The starting design is a nanobody that rests its CDR2 and CDR3 loops against serine/threonine protein phosphatase 1 from the Rhizobium/Agrobacterium group. The structures here are computed, not measured, so every effect on binding is a prediction.

Target sequence: MSDSLARSREGSKAGRQPRPRVSMDIAEIPTYAIGDVHGRLDLLQKAEEAIVRDAEHLPGTKLIVMLGDYVDRGPQSAHVLSHLMDPAPEGFERICLAGNHEIVMLDYIDGWASYDDWMTMGAAELLRSYGLDPDHLPLVFRSGAQLDAFIRQSLPHTHIDFIRAMPIMLDTPDVVFVHAGIDPRVTLEEQADDDLAFIRQRFLESPLPLPKLIVHGHTPSDQPDVQPMRLNLDTRAFRSGKLSVARFWQGQVHLFST

Starting nanobody: QVQLVESGGGLVQAGGSLRLSCAASGRTFSTSTMGWFRQAQGKEREFVATISRSFGTTYYTNSVKGRFTISRDDATNTVYLQMNSLKPEDTAIYYCAADTRGTYLYGIPASLVDYWGQGTQVTVSS

The two are predicted to dock like this:
Amino acid sequence: MSDSLARSREGSKAGRQPRPRVSMDIAEIPTYAIGDVHGRLDLLQKAEEAIVRDAEHLPGTKLIVMLGDYVDRGPQSAHVLSHLMDPAPEGFERICLAGNHEIVMLDYIDGWASYDDWMTMGAAELLRSYGLDPDHLPLVFRSGAQLDAFIRQSLPHTHIDFIRAMPIMLDTPDVVFVHAGIDPRVTLEEQADDDLAFIRQRFLESPLPLPKLIVHGHTPSDQPDVQPMRLNLDTRAFRSGKLSVARFWQGQVHLFST
Amino acid sequence: QVQLVESGGGLVQAGGSLRLSCAASGRTFSTSTMGWFRQAQGKEREFVATISRSFGTTYYTNSVKGRFTISRDDATNTVYLQMNSLKPEDTAIYYCAADTRGTYLYGIPASLVDYWGQGTQVTVSS
């Protein structure tokens, strides 16, 4: 029975709930954004150590903004999620935005994406991080539905609940933090969750003015891509070894990496 | 350990107001994200409002925005829910919730809540 095929054709729109959108003023809060992690717990921990050092003399409680894409490709997806569910470093708060890889993982779990479509996202390494063998597990079951049921039962409910609750955007007076970008043709209030997590060229190549600085990841580049009204922190960390960080404080942006 | 005790529930006419209080005991109130959930008869417990521990950031479910206000008083270890313009659909048992582990600038999933109060009934008549 091919339930996965029918569901992948319809997409994920029918079953998804709108994600939270958080607004706050960060003028008095030293704020750090971290790019796409993709299972590289080692790099995430190095970035956190660098952030703690950079913030040593900054006032008050600091904020870490995770830009999404915590899972797939790299080796430690399960441990990255567990780490992000633990408290932030002392003196920090943390907000974890949803990336398209988290959304596609839920689409698979909810029956809106097929196993094969999910594997194109680099989810084989996600399964390995939970102790599952993506090469042999499909051969054990009589149907795709049985495979899918076993995988769903094997993933921790607390990790699934954590991902389901992730906001899609952090909006501040001068900066928007988001995984992918925005559709410049509509207002921030009119943005669709799909665009906020999946957009590429309609955002990156648009000549239209942006309403404020957009800080994002999703579309990798060799270096942080610094533009007047957008900042891309996806430096392909799972392969390059460089996880990019931006600090926002007193109207200035300071970049560093692992 | 944290103990949470709600008060202020009752019967009120549509359009009226109530103020719920949640007194927290224990050492970690000031380091906890505090929130309110509600459960109508026959339905799952649903998120209502959150107030963050560090920034005072509030987040509300859409059906209560503009009518409900969450606040906290760290000196008395108390969180409040001011409920205005009440509607019959607001009828539910209201639960105070605390999470001492995570930083939530948005709604806490119920399965991740560390501590629950015992609940207080709010009934809104037409």

Residues are numbered sequentially along each chain, not by an antibody scheme. In CDR2, Arg53 forms a salt bridge and Ser54 a hydrogen bond with the target's Glu93, while Phe55 lies against Met24, Ile29, Thr61, Leu63 and Glu93. In CDR3, Leu105 and Tyr106 meet the target's Ile95, and Pro109, Ser111 and Leu112 follow a target helix bearing Thr158, Asp161 and Ala165.

## Mutant 1: position 54

Bearing the edit serine 54 to glutamate, the binder is predicted to bind less strongly. Serine touches the target's Thr61 and Glu93 and hydrogen-bonds to the latter. Glutamate hydrogen-bonds to Thr61 and holds Glu93 only by a backbone hydrogen bond. A small neutral group probably suits this acidic neighbour better. The starting design remains the parent sequence.

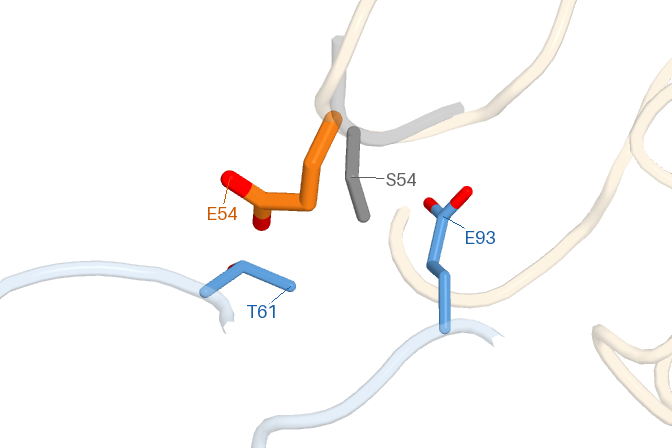
Serine 54 to glutamate beside Thr61 and Glu93, with the old side chain gray, the new one orange and target residues blue. Only one of the repeated predictions is pictured each time, with dashes for its possible hydrogen bonds; some don't hold up in repeat predictions, and the text doesn't count them.

## Mutant 2: position 107

Changing glycine 107 to phenylalanine should make binding weaker. Glycine only grazes the target's Ala165, whereas the ring packs against it. The binder's Tyr106 gains the target's Pro20, but Leu105 loses Ile95, suggesting that the bulk disturbs CDR3. Glycine stays.

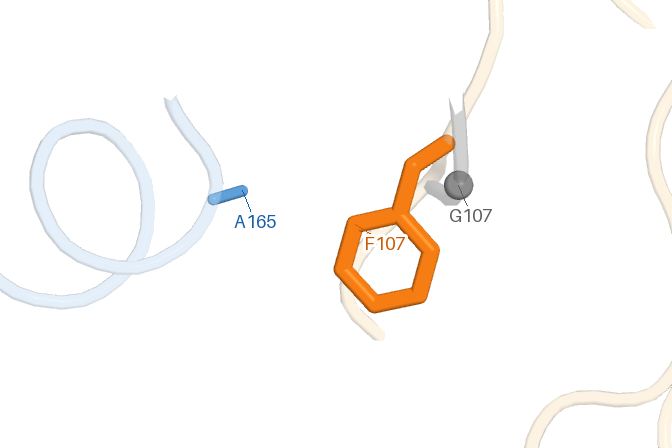
Glycine 107 to phenylalanine, with the target's Ala165.

## Mutant 3: position 109

If proline 109 is changed to isoleucine, predicted binding weakens greatly. Proline rests on the target's Ala165. Isoleucine reaches Asp161 too, and the binder's Thr103 gains a hydrogen bond to the target's Met85 backbone. These gains do not explain the decline; proline's rigidity may be shaping the loop. The edit is dropped.

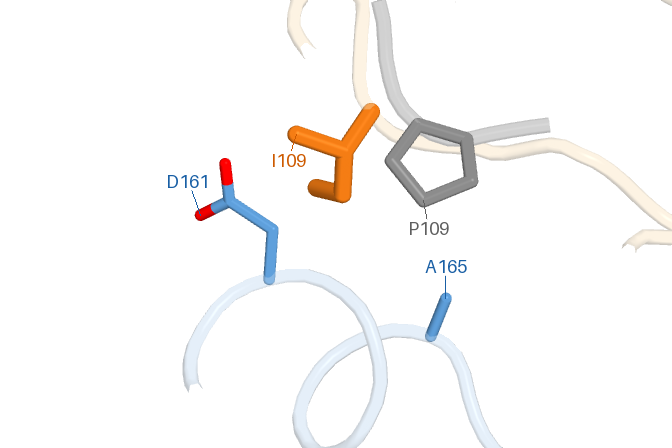
Proline 109 to isoleucine, with the target's Asp161 and Ala165.

## Mutant 4: positions 103 and 111

Bearing threonine 103 to valine and serine 111 to arginine, the binder is expected to bind far less strongly. Valine, like the threonine it replaces, only brushes the target. Arginine trades serine's hydrogen bond with the target's Asp161 for a salt bridge, but the binder shifts, losing the Arg53 bridge to Glu93 and the Leu105 contact with Ile95. Neither edit can be blamed alone, and neither is kept.

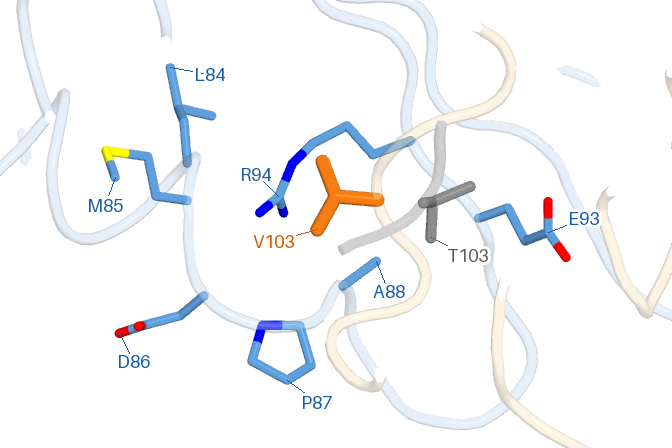
Threonine 103 to valine, with target residues Leu84 through Ala88, Glu93 and Arg94.

## Mutant 5: positions 104 and 106

Changing tyrosine 104 to phenylalanine and tyrosine 106 to valine should make predicted binding tighter. Tyr104 has no lasting contact, whereas phenylalanine, lacking the hydroxyl, settles against the target's Phe162. Val106 keeps the target's Val22 and Pro167 but gives up Ile95 and Ala165. The new aromatic pairing may help, although the two effects cannot be separated. Both edits enter the parent sequence.

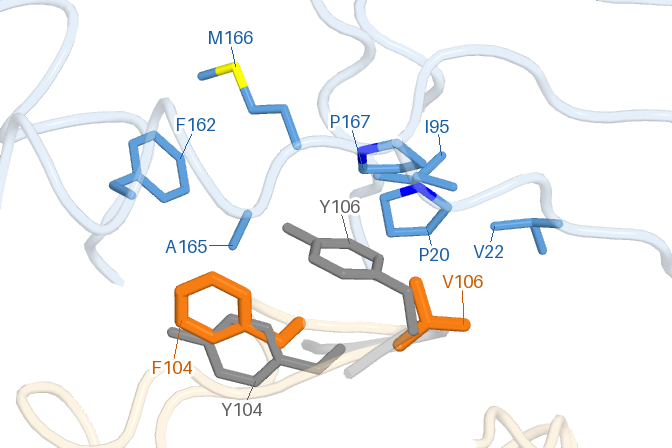
Tyrosine 104 to phenylalanine and tyrosine 106 to valine, with target residues including Val22, Ile95, Phe162, Ala165 and Pro167.

## Mutant 6: position 112

If leucine 112 is changed to glutamate, binding is predicted to weaken. In the parent sequence, leucine nestles against the target's Met85, Thr158 and Phe162. Glutamate loses Phe162 and scarcely reaches the other two, probably because a carboxylate prefers water to this largely nonpolar patch. Leucine stays.

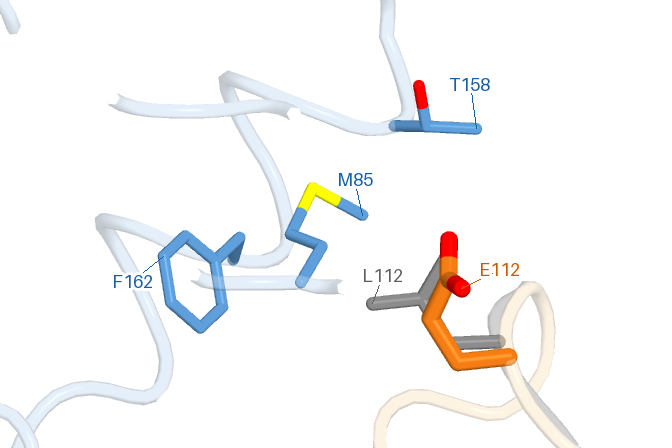
Leucine 112 to glutamate, with the target's Met85, Thr158 and Phe162.

## Mutant 7: positions 55 and 106

Bearing phenylalanine 55 to glutamate and valine 106 to phenylalanine, the binder is predicted to bind far less strongly. It has no reliable modelled placement, so its new contacts are unknown. Replacing the ring that covers the target's Met24, Ile29 and Leu63 with a negative charge near Glu93 is a plausible cause, but the larger residue at 106 could contribute. Both edits are discarded.

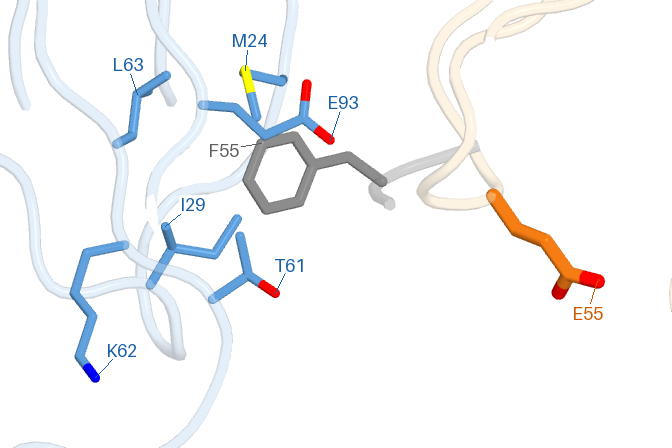
Phenylalanine 55 to glutamate, laid onto the earlier design's pose, with the target's Met24, Ile29, Thr61, Lys62, Leu63 and Glu93.

## Mutant 8: position 108

Changing isoleucine 108 to leucine should tighten modelled binding. Neither side chain makes sustained contact with the target, but the binder's Arg101 gains a salt bridge with the target's Asp86. The effect seems indirect, perhaps because moving the side chain's branch point lets CDR3 settle differently. Leu108 joins the parent sequence.

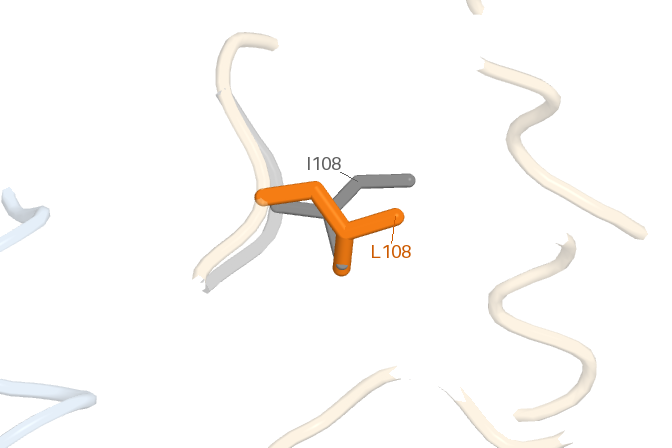
Isoleucine 108 to leucine, with no target residue close enough to draw.

## Mutant 9: position 57

If threonine 57 is changed to leucine, binding is expected to improve. Threonine skims the target's Val22 and Met24, while the longer, nonpolar leucine packs against Met24. This likely extends the hydrophobic contact around the binder's Phe55, outweighing Ser54's lost contact with the target's Thr61. Leu57 is carried forward.

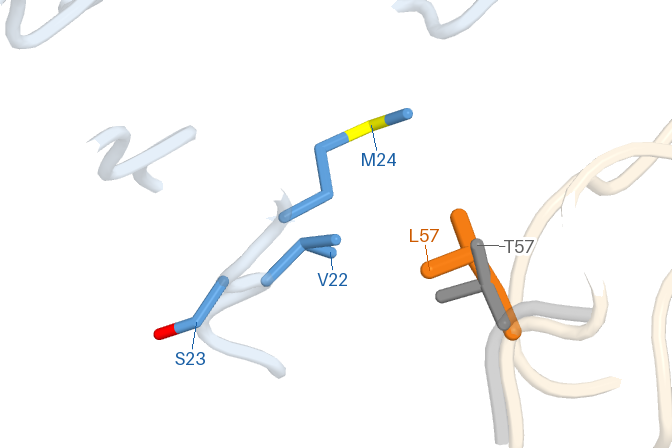
Threonine 57 to leucine, with the target's Val22, Ser23 and Met24.

## Mutant 10: position 33

Bearing threonine 33 to aspartate in CDR1, the binder is predicted to bind much less strongly. Threonine makes no regular contact, but aspartate brings a negative charge near the target's Glu93, and repulsion is a likely cause. Other contacts reshuffle: despite some gains, the binder's Arg101 leaves Pro87 and Thr103 loses its hydrogen bond to the Met85 backbone. Threonine stays.

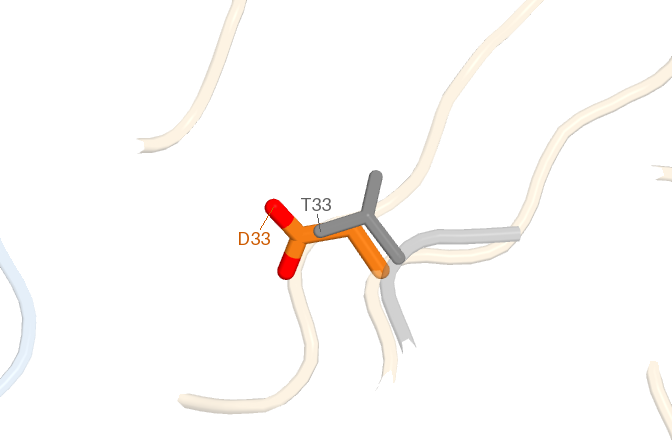
Threonine 33 to aspartate, with no target residue close enough to draw.

## Mutant 11: position 105

Changing leucine 105 to isoleucine should make predicted binding much weaker. Leucine lies on the target's strand residues Glu93 and Ile95; isoleucine instead meets Phe162 and Ala165 on the helix. The binder's Leu112 loses Phe162, and new backbone hydrogen bonds at CDR2 do not compensate. Branching next to the backbone may fit poorly here. The parent sequence is unchanged.

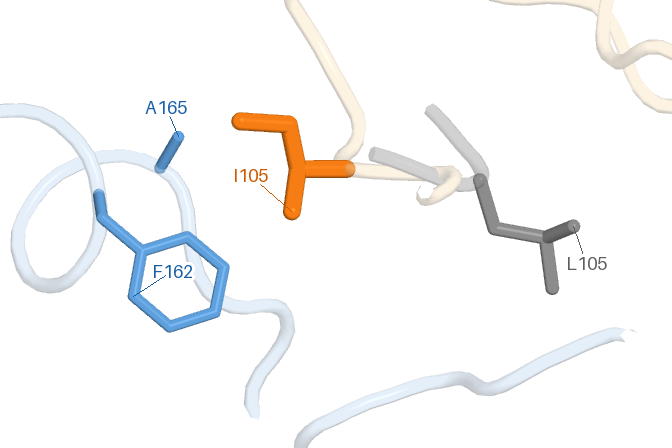
Leucine 105 to isoleucine, with the old binder laid onto the new pose beside the target's Phe162 and Ala165.

## Mutant 12: position 111

If serine 111 is changed to isoleucine, computed binding weakens sharply. Isoleucine touches the target's His157, Thr158 and Asp161 but cannot supply serine's hydrogen bond to Asp161. A small polar side chain seems to suit this spot, a reading consistent with the arginine in mutant 4. Serine stays.

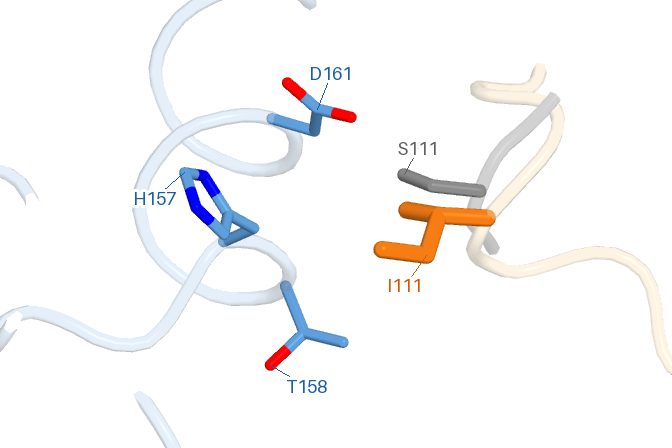
Serine 111 to isoleucine, with the target's His157, Thr158 and Asp161.

## Mutant 13: position 110

Bearing alanine 110 to glutamate, the binder is predicted to bind with about the same strength. Neither residue engages the target consistently, so the charge presumably sits in water. With no clear gain, alanine is retained.

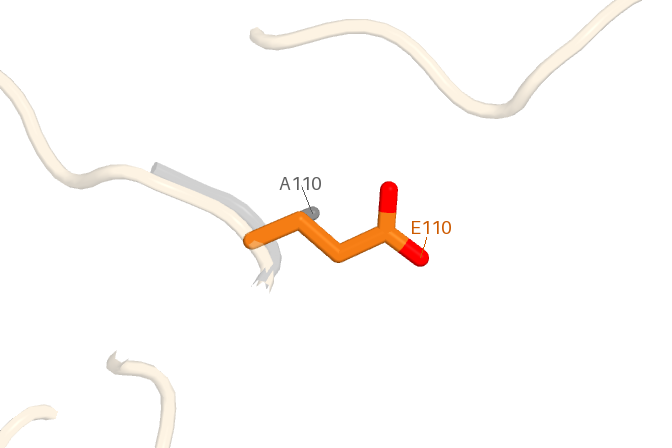
Alanine 110 to glutamate, with no target residue close enough to draw.

## Mutant 14: position 105

Changing leucine 105 to glutamate should weaken predicted binding. Glutamate keeps leucine's contacts with the target's Glu93 and Ile95 but sets like charges close together. Because isoleucine also fares poorly, this position appears to need leucine's shape as well as its neutrality. The edit is not kept.

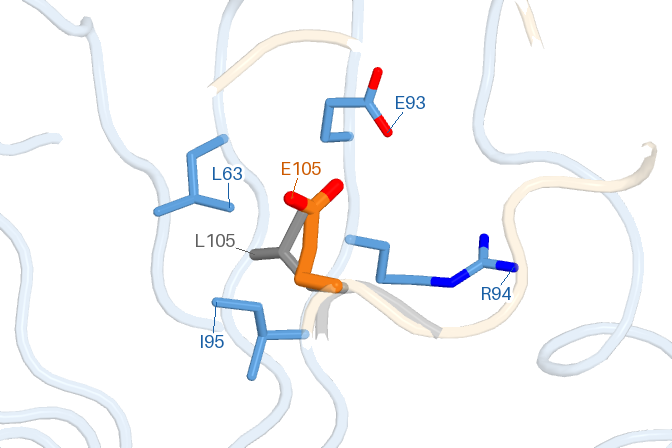
Leucine 105 to glutamate, with the target's Leu63, Glu93, Arg94 and Ile95.

## What the target favors

The best design is mutant 9, which carries threonine 57 to leucine, tyrosine 104 to phenylalanine, tyrosine 106 to valine and isoleucine 108 to leucine. Its interface is modelled with confidence, and it is predicted to bind far more strongly than the starting design.

Final nanobody: QVQLVESGGGLVQAGGSLRLSCAASGRTFSTSTMGWFRQAQGKEREFVATISRSFGLTYYTNSVKGRFTISRDDATNTVYLQMNSLKPEDTAIYYCAADTRGTFLVGLPASLVDYWGQGTQVTVSS

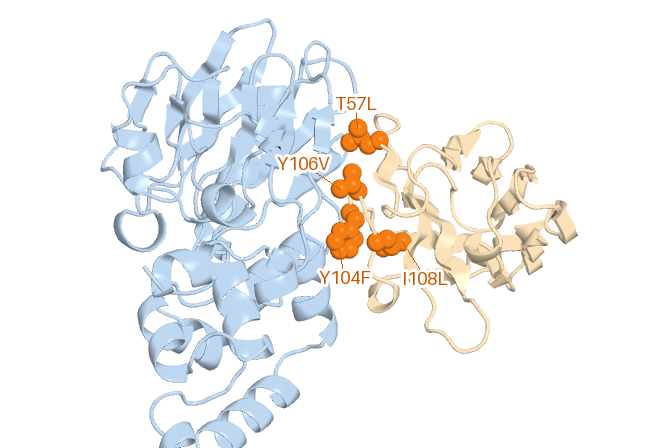
The final complex, with the target pale blue, the binder pale orange and side chains that differ from the start as orange spheres.

The predictions favor nonpolar side chains over the target's hydrophobic patches: Phe55 and Leu57 at Met24, Leu105 at Ile95, and Phe104 and Leu112 at Phe162, with Val106 resting on Val22. The target's acidic residues take complementary partners: Arg53 and Ser54 at Glu93, Arg101 at Asp86, and the small Ser111 at Asp161. Gly107, Leu108 and Pro109 appear to support the shape of CDR3.

The predictions disfavor negative charge near the target's Glu93, a carboxylate at binder position 112, bulk at 107 or 111, and isoleucine at 105 or 109, even where the new side chain adds contacts.